A tyrosine on a loop of the target, met by two helices of the binder, was the most distinctive residue of the site. The target was a lysophospholipase L1-like esterase from Marinifilaceae, possibly a single domain of it, and the binder was a helical minibinder of 67 residues.

Target sequence: MGFNPWLTIAIMKIAFLGDSLTYAGRWDDFFPNHEVYNHGVPGEKSNDILMRLPAVLDQKNDLIFLMMGVNDLGDGIESSVIIENFSKLILKVKNETGSKLVIQSLLPVNFEMFPSNVFDSVKIRDVNKLLKSLCEEENITFVDLYPSFSTYSNELMREYTYDGLHLNDAGYKVWKNCLQSEDLI

Starting binder: MDPIDLLFERAREELDDEEFAEFKEIYSVYERTQRSHSPESEEAEKRLQEFQKRHKEVYVRLMKIII

The two are predicted to dock like this:
């Protein structure tokens, strides 16, 4: 009777939590050795995700990857409100579960392709700076995806996007590779 | 309201009949195929990009609904 400790150790329950960027990822195909659940919902803001968090936590995942906040920025919601919602989410995960939470930075947007009157690259980077600080304070793993997707001028690289915000397949492969290089999956 | 229903309701308000029919057809294919990351999904993405180039500001307002 053979024992394979890699099969025993490698299998996790993993949730991907977020908005349309999370929703469109083929996470189960990328990580076939794990039990992967896609909890992305197009259009959701940080408050929407926080409101449905209990149902995600009831699944008792080993690992939760979170990305949220671009829809908040698109609606003109202040970064302080976004960070407050991250703080509430972190506290709930810590107090109610044994899950490892990984917070991922917001991605750049190509504002030539996807213009906005409401937010810009400065606001994205401000949120990411605050997220990094919050995660350090709370001892939460933070993955900074932003540099892997950004041009020198803080635009989402055109080769990773078809509309300036949403990723194509090449973009999702970069995201996968970032998570693997961090030894998180 | 379902975000897809809201998207199409808004698209009908922003686009003429021909433009709306085109957007609805493209987005419907995209929505069904986006997670497959297949040749079909890549073609839908290309058609969305081409639509965006012709209707940049409308596209941005519409796609904000479902980000």
């Amino acid at each position: 009777m053979g024992f394979n400790p890699w099969l025993t150790i490698a299998i996790m329950k993993i949730a991907f939590l977020g908005d349309s960027l999370t929703y469109a990822g083929r996470w189960d195909d990328f990580f076939p050795n794990h039990e992967v659940y896609n909890h992305g919902v197009p259009g959701e803001k940080s408050n929407d995700i926080l409101m449905r968090l209990p149902a995600v936590l009831d699944q008792k995942n080993d690992l939760i990857f979170l990305m949220m906040g671009v829809n908040d920025l698109g609606d003109g919601i202040e970064s302080s409100v976004i960070i407050e919602n991250f703080s509430k989410l972190i506290l709930k995960v810590k107090n109610e579960t044994g899950s490892k939470l990984v917070i991922q930075s917001l991605l750049p947007v190509n504002f030539e392709m996807f213009p906005s009157n409401v937010f810009d690259s400065v606001k994205i980077r401000d949120v990411n700076k605050l997220l990094k600080s919050l995660c350090e304070e709370e001892n939460i793993t933070f993955v900074d995806l932003y540099p892997s997707f950004s041009t020198y001028s803080n635009e989402l690289m055109r080769e990773y996007t078809y509309d300036g915000l949403h990723l194509n397949d090449a973009g999702y492969k970069v995201w996968k590779n970032c998570l693997q290089s961090e030894d998180l999956i | 309201m379902d975000p897809i229903d809201l998207l199409f309701e808004r698209a009908r308000e922003e686009l003429d009949d021909e433009e709306f029919a085109e957007f609805k057809e493209i987005y419907s294919v995209y929505e069904r195929t986006q997670r497959s990351h297949s040749p079909e999904s890549e073609e839908a993405e290309k058609r969305l990009q081409e639509f965006q180039k012709r209707h940049k500001e409308v596209y941005v307002r519409l796609m904000k609904i479902i980000i």

All structures and binding outcomes here were computational predictions, not measurements.

That tyrosine, target Y162, lay against binder Y30 on helix 2 and E45, L48 and Q49 on helix 3. The end of helix 2 met target Y23 and A24, helix 4 covered target F114 and P115, and the binder's C-terminus reached target S20, G43 and N71. Each design was made by mutating the current lead, initially the starting binder.

## Design 1: K64R and I65V

Predicted binding strength for the K64R and I65V variant seemed level with the current lead, which was retained. On helix 4, K64 had only grazed the target, whereas arginine packed against target G74 and formed a salt bridge with D75. Position 65 remained marginal. The new charge pair brought no evident net gain.

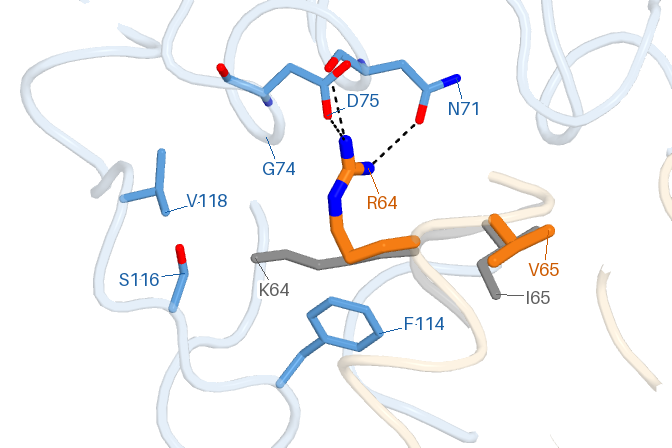
K64R and I65V near target N71, G74, D75 and F114, with old side chains gray, new ones orange and target residues blue. The close-ups each come from a single predicted structure, whose polar contacts are dashed; the discussion ignores those that don't recur across predictions.

## Design 2: S36Y

Applied to the current lead, S36Y was predicted to disfavor binding strongly. The loop serine had only brushed target R26, and the variant could not be placed reliably. The loop may have lacked room for an aromatic ring.

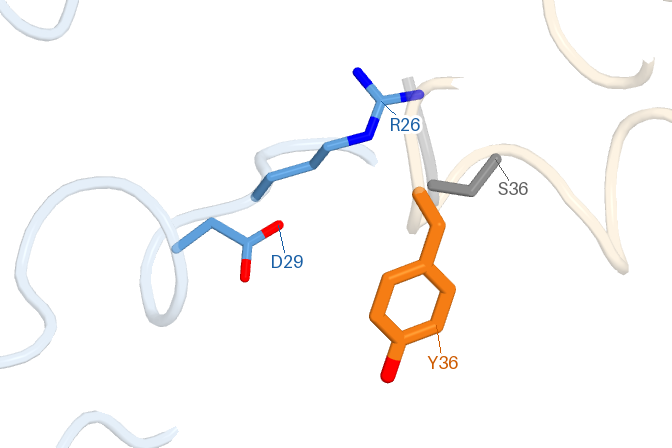
S36Y beside target R26 and D29.

## Design 3: Q34K

With Q34K, modelled binding came out far weaker than for the current lead. Glutamine, at the end of helix 2, had rested on target Y23 and A24; lysine gave no dependable complex. A positive charge may have been unwelcome on this largely nonpolar patch near target R26.

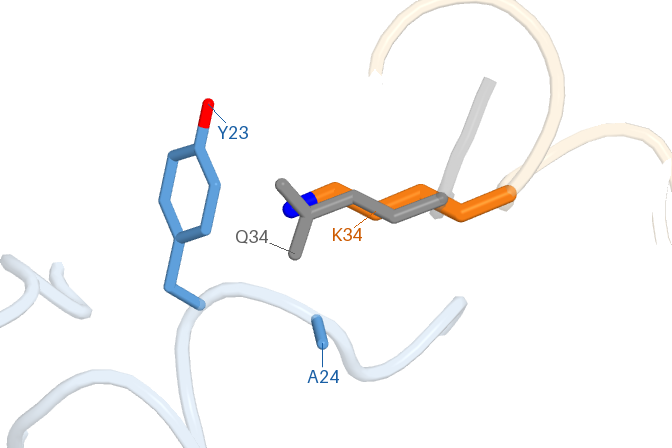
Q34K beside target Y23 and A24.

## Design 4: R35S

Computed binding strength for the R35S variant seemed far lower than for the current lead. The loop arginine had lain across target Y23 and A24. Serine was probably too short to cover them, although the variant's position was too uncertain to confirm this.

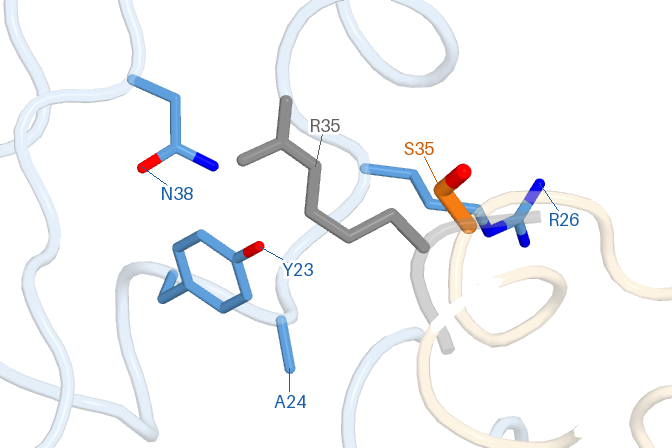
R35S near target Y23, A24, R26 and N38.

## Design 5: V60L

Applied to the current lead, V60L heavily disfavored predicted binding. Valine on helix 4 had fitted against target F114 and P115, and no reliable arrangement emerged with leucine. Both are hydrophobic, so size or shape was the likelier problem.

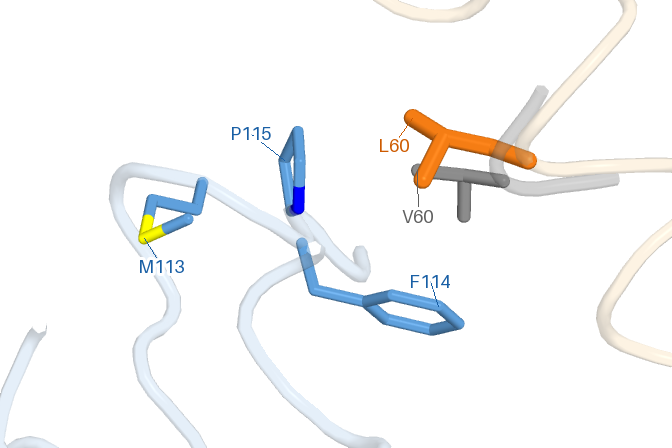
V60L beside target M113, F114 and P115.

## Design 6: Y30F

With Y30F, predicted binding came out much weaker than for the current lead. The ring on helix 2 still met target Y162, but removing the hydroxyl abolished the hydrogen bond between them. That bond appeared important, although contacts also shifted at binder Q34, H37 and K64.

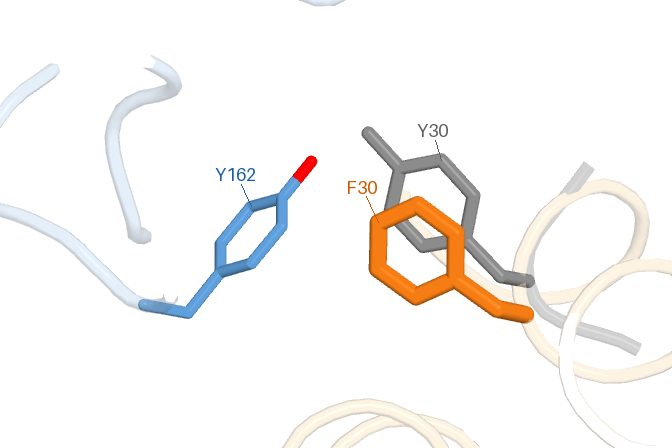
Y30F beside target Y162.

## Design 7: E45H and Y59S

Modelled binding strength for the E45H and Y59S variant seemed far below that of the current lead. E45 had contacted target Y162 and N168, while Y59 on helix 4 had packed against target F114 and hydrogen-bonded to D163. The variant had no trustworthy placement, and either mutation could have been responsible.

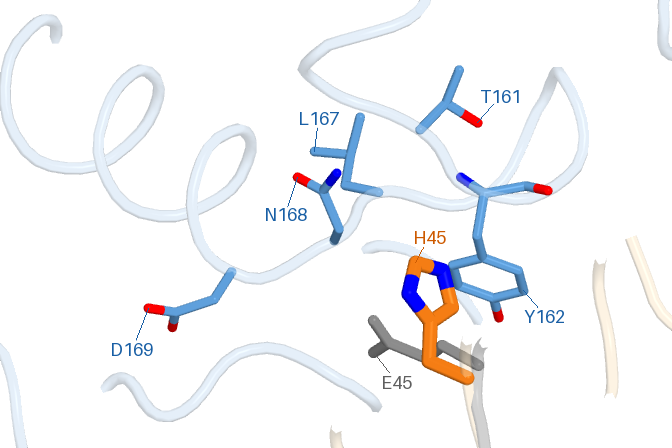
E45H, laid onto the earlier design's pose, near target Y162, N168 and D169.

## Design 8: Q34V

Applied to the current lead, Q34V favored predicted binding, and this design became the new lead. Valine kept glutamine's contact with target A24 while giving up Y23. Considered alongside Q34K, this suggested that a compact, nonpolar side chain suited the methyl group of A24.

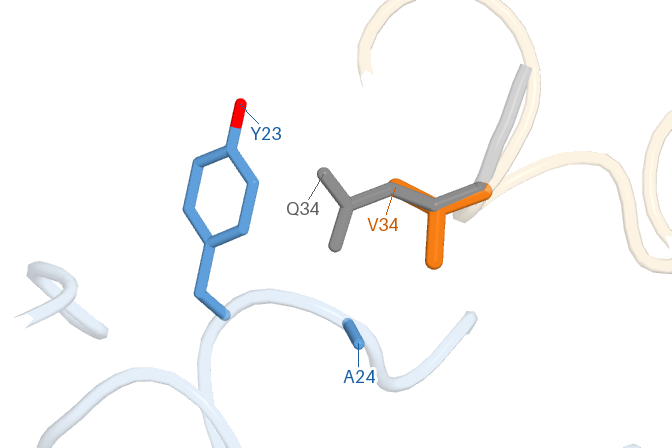
Q34V beside target Y23 and A24.

## Design 9: V34M and I67H

With V34M and I67H, computed binding came out weaker than for the current lead. Methionine regained target Y23. The terminal histidine preserved isoleucine's backbone bonds, added hydrogen bonds to target S20 and N71, and reached L21, V70 and H166 while leaving F114. Crowding or burial of a polar ring may have outweighed the added contacts, but neither mutation was tested alone.

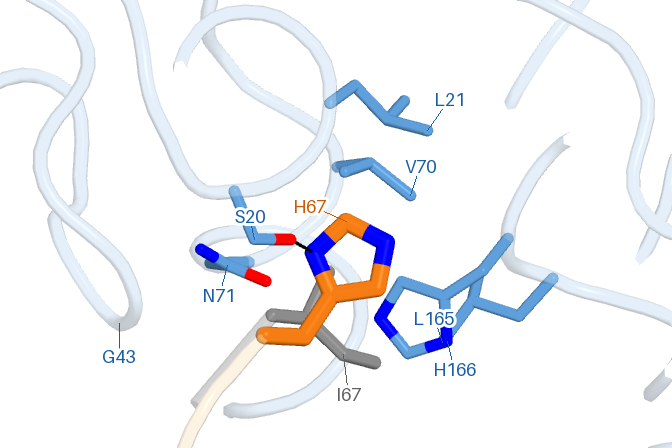
I67H among target S20, L21, V70, N71, L165 and H166.

## Design 10: Q49M and K64Y

Predicted binding strength for the Q49M and K64Y variant seemed lower than for the current lead. Methionine stayed against target Y162 but lost glutamine's hydrogen bond to its backbone. Tyrosine, replacing a loosely engaged lysine, settled on target G74, F114 and F119. Either the lost bond or the added bulk could have accounted for the decline.

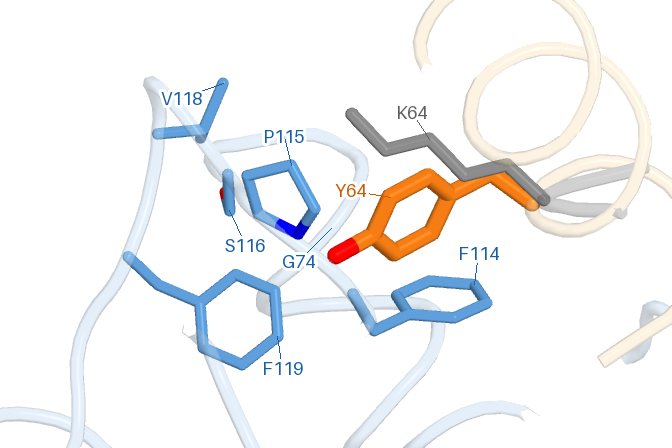
K64Y near target G74, F114 and F119.

## Design 11: I67A

Applied to the current lead, I67A was predicted to favor binding, and it was carried forward with Q34V. Alanine kept backbone hydrogen bonds to target S20, G43 and N71 and still touched L165, but no longer packed against N71 or F114. Binder K56 and K64 gained contact with target M113 and F114, respectively. A smaller terminal residue perhaps let helix 4 seat more comfortably.

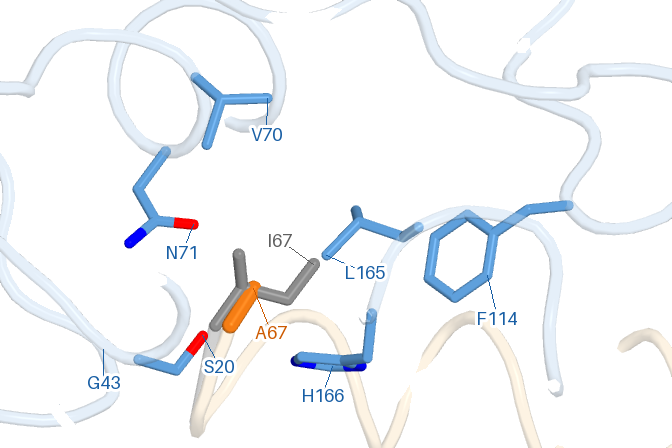
I67A among target S20, G43, N71, F114 and L165.

## Design 12: R35V and Q52N

With R35V and Q52N, modelled binding came out far weaker than for the current lead. R35 had engaged target Y23 and N38, and Q52 on helix 3 had bridged the backbones of target M113 and D163. No credible complex emerged. Both replacements may have been too short, although R35S suggested that losing the arginine could have been enough.

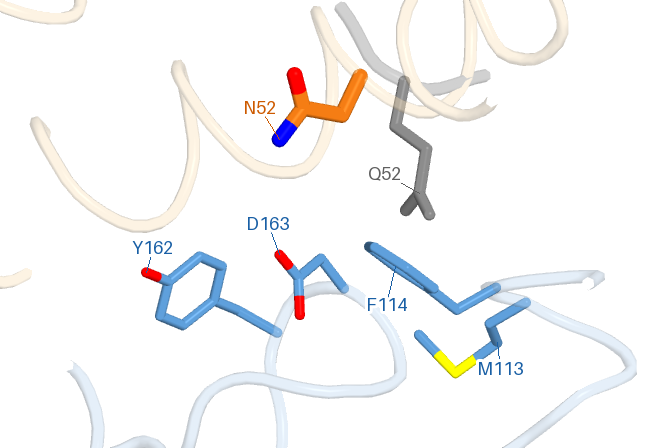
Q52N, laid onto the earlier design's pose, near target M113, F114, Y162 and D163.

## Design 13: F20Y

Computed binding strength for the F20Y variant seemed level with the current lead, and the mutation was not kept. Neither ring at this helix 2 position made lasting contact with the target, so the added hydroxyl presumably had no partner there.

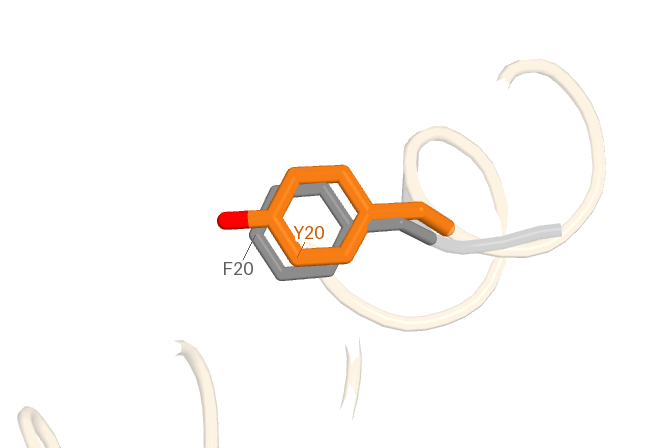
F20Y, with no target residue close enough to be drawn.

## Design 14: E31Q and K64A

Applied together, E31Q and K64A were neutral for predicted binding, leaving the current lead in place. Glutamine on helix 2 lost glutamate's hydrogen bond to target Y23. Alanine lost lysine's bond to the backbone of target G74 and most of its contact with F114. These interactions appeared dispensable, at least in this combination.

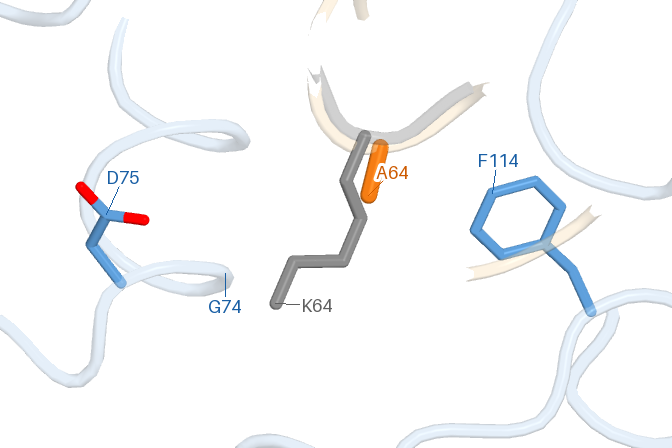
K64A near target G74, D75 and F114.

## Design 15: V34P

With V34P, predicted binding came out much weaker than for the current lead. Valine had touched target A24 and hydrogen-bonded through its backbone to target R26. Proline, which lacks an amide hydrogen, may have distorted the end of helix 2, though the bound arrangement remained unresolved.

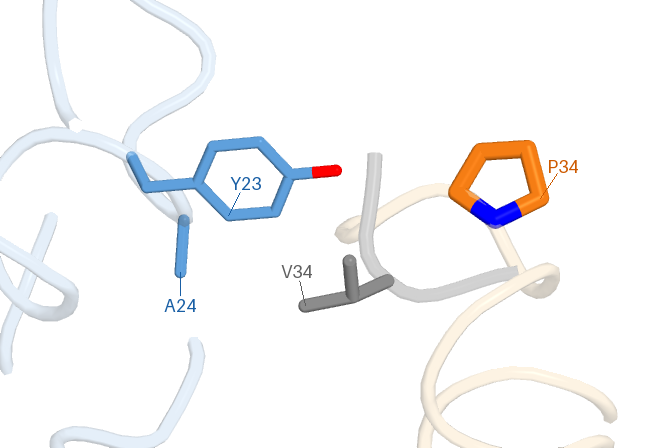
V34P, laid onto the earlier design's pose, beside target Y23 and A24.

## Design 16: D2T and Q49S

Modelled binding strength for the D2T and Q49S variant seemed higher than for the current lead, which it replaced. Position 2, in the N-terminal loop, had no stable target contact before or after. Serine, like glutamine, lay against target Y162 and hydrogen-bonded to its backbone. The contacts did not explain the gain, and neither mutation could be credited alone.

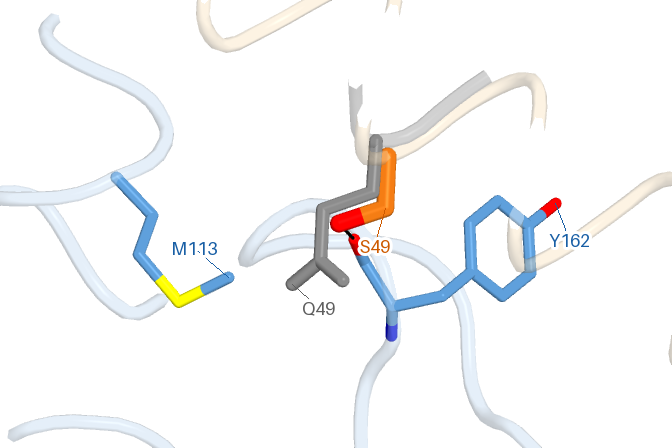
Q49S near target M113 and Y162.

## Design 17: I66A

Applied to the current lead, I66A disfavored computed binding and was not retained. Isoleucine on helix 4 had packed against target P42, which alanine scarcely reached. Binder V34 and H37 also lost interactions with target R26 and D29, respectively, suggesting that bulk here helped position the whole binder.

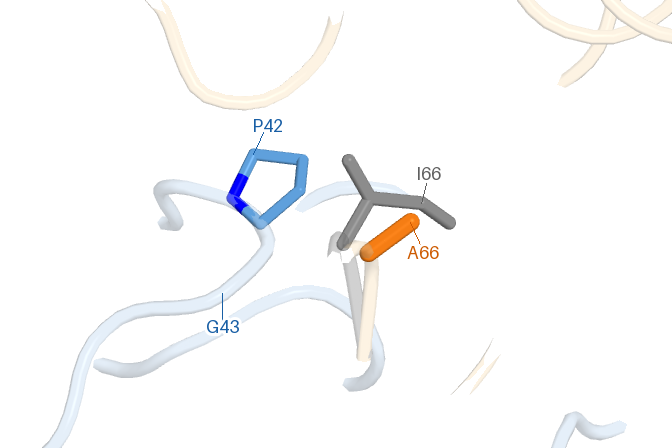
I66A beside target P42 and G43.

## What the predictions favored

The best design was design 16, which carried D2T, Q34V, Q49S and I67A and was predicted to bind far better than the starting binder.

Final sequence: MTPIDLLFERAREELDDEEFAEFKEIYSVYERTVRSHSPESEEAEKRLSEFQKRHKEVYVRLMKIIA

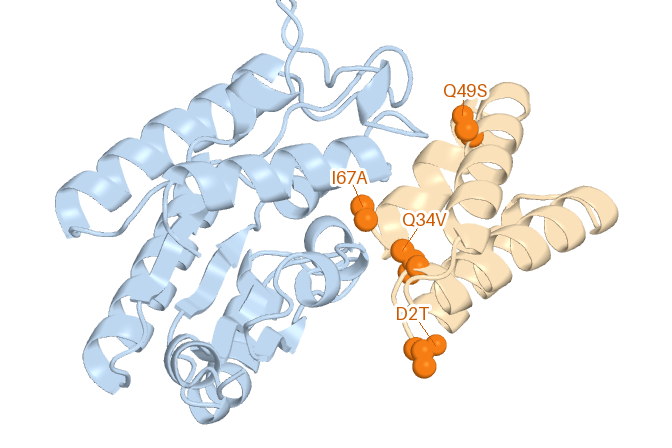
The final complex, with the target pale blue, the binder pale orange and side chains that differ from the start as orange spheres.

Around target Y162, the predictions favored packing combined with hydrogen bonding. Binder position 30 needed tyrosine rather than phenylalanine, and the best design completed the patch with E45, L48 and a small polar residue at 49. It also retained Q52 and Y59 against target D163, although neither was tested alone.

Near target Y23 and A24, the predictions favored valine at binder position 34, arginine at 35 and a small residue at 36. Along helix 4, they favored valine at 60 against target F114, a bulky hydrophobic residue at 66 against target P42, and a small terminal residue whose backbone bonded to target S20, G43 and N71. Binder positions 20, 31, 64 and 65 tolerated some change.

The mutations to avoid, by these predictions, were lysine or proline at 34, shortening at 35 or 66, added bulk at 36 or 60, and loss of the hydroxyl at 30. Additional contacts did not by themselves improve predicted binding; the fit of each side chain appeared to matter more.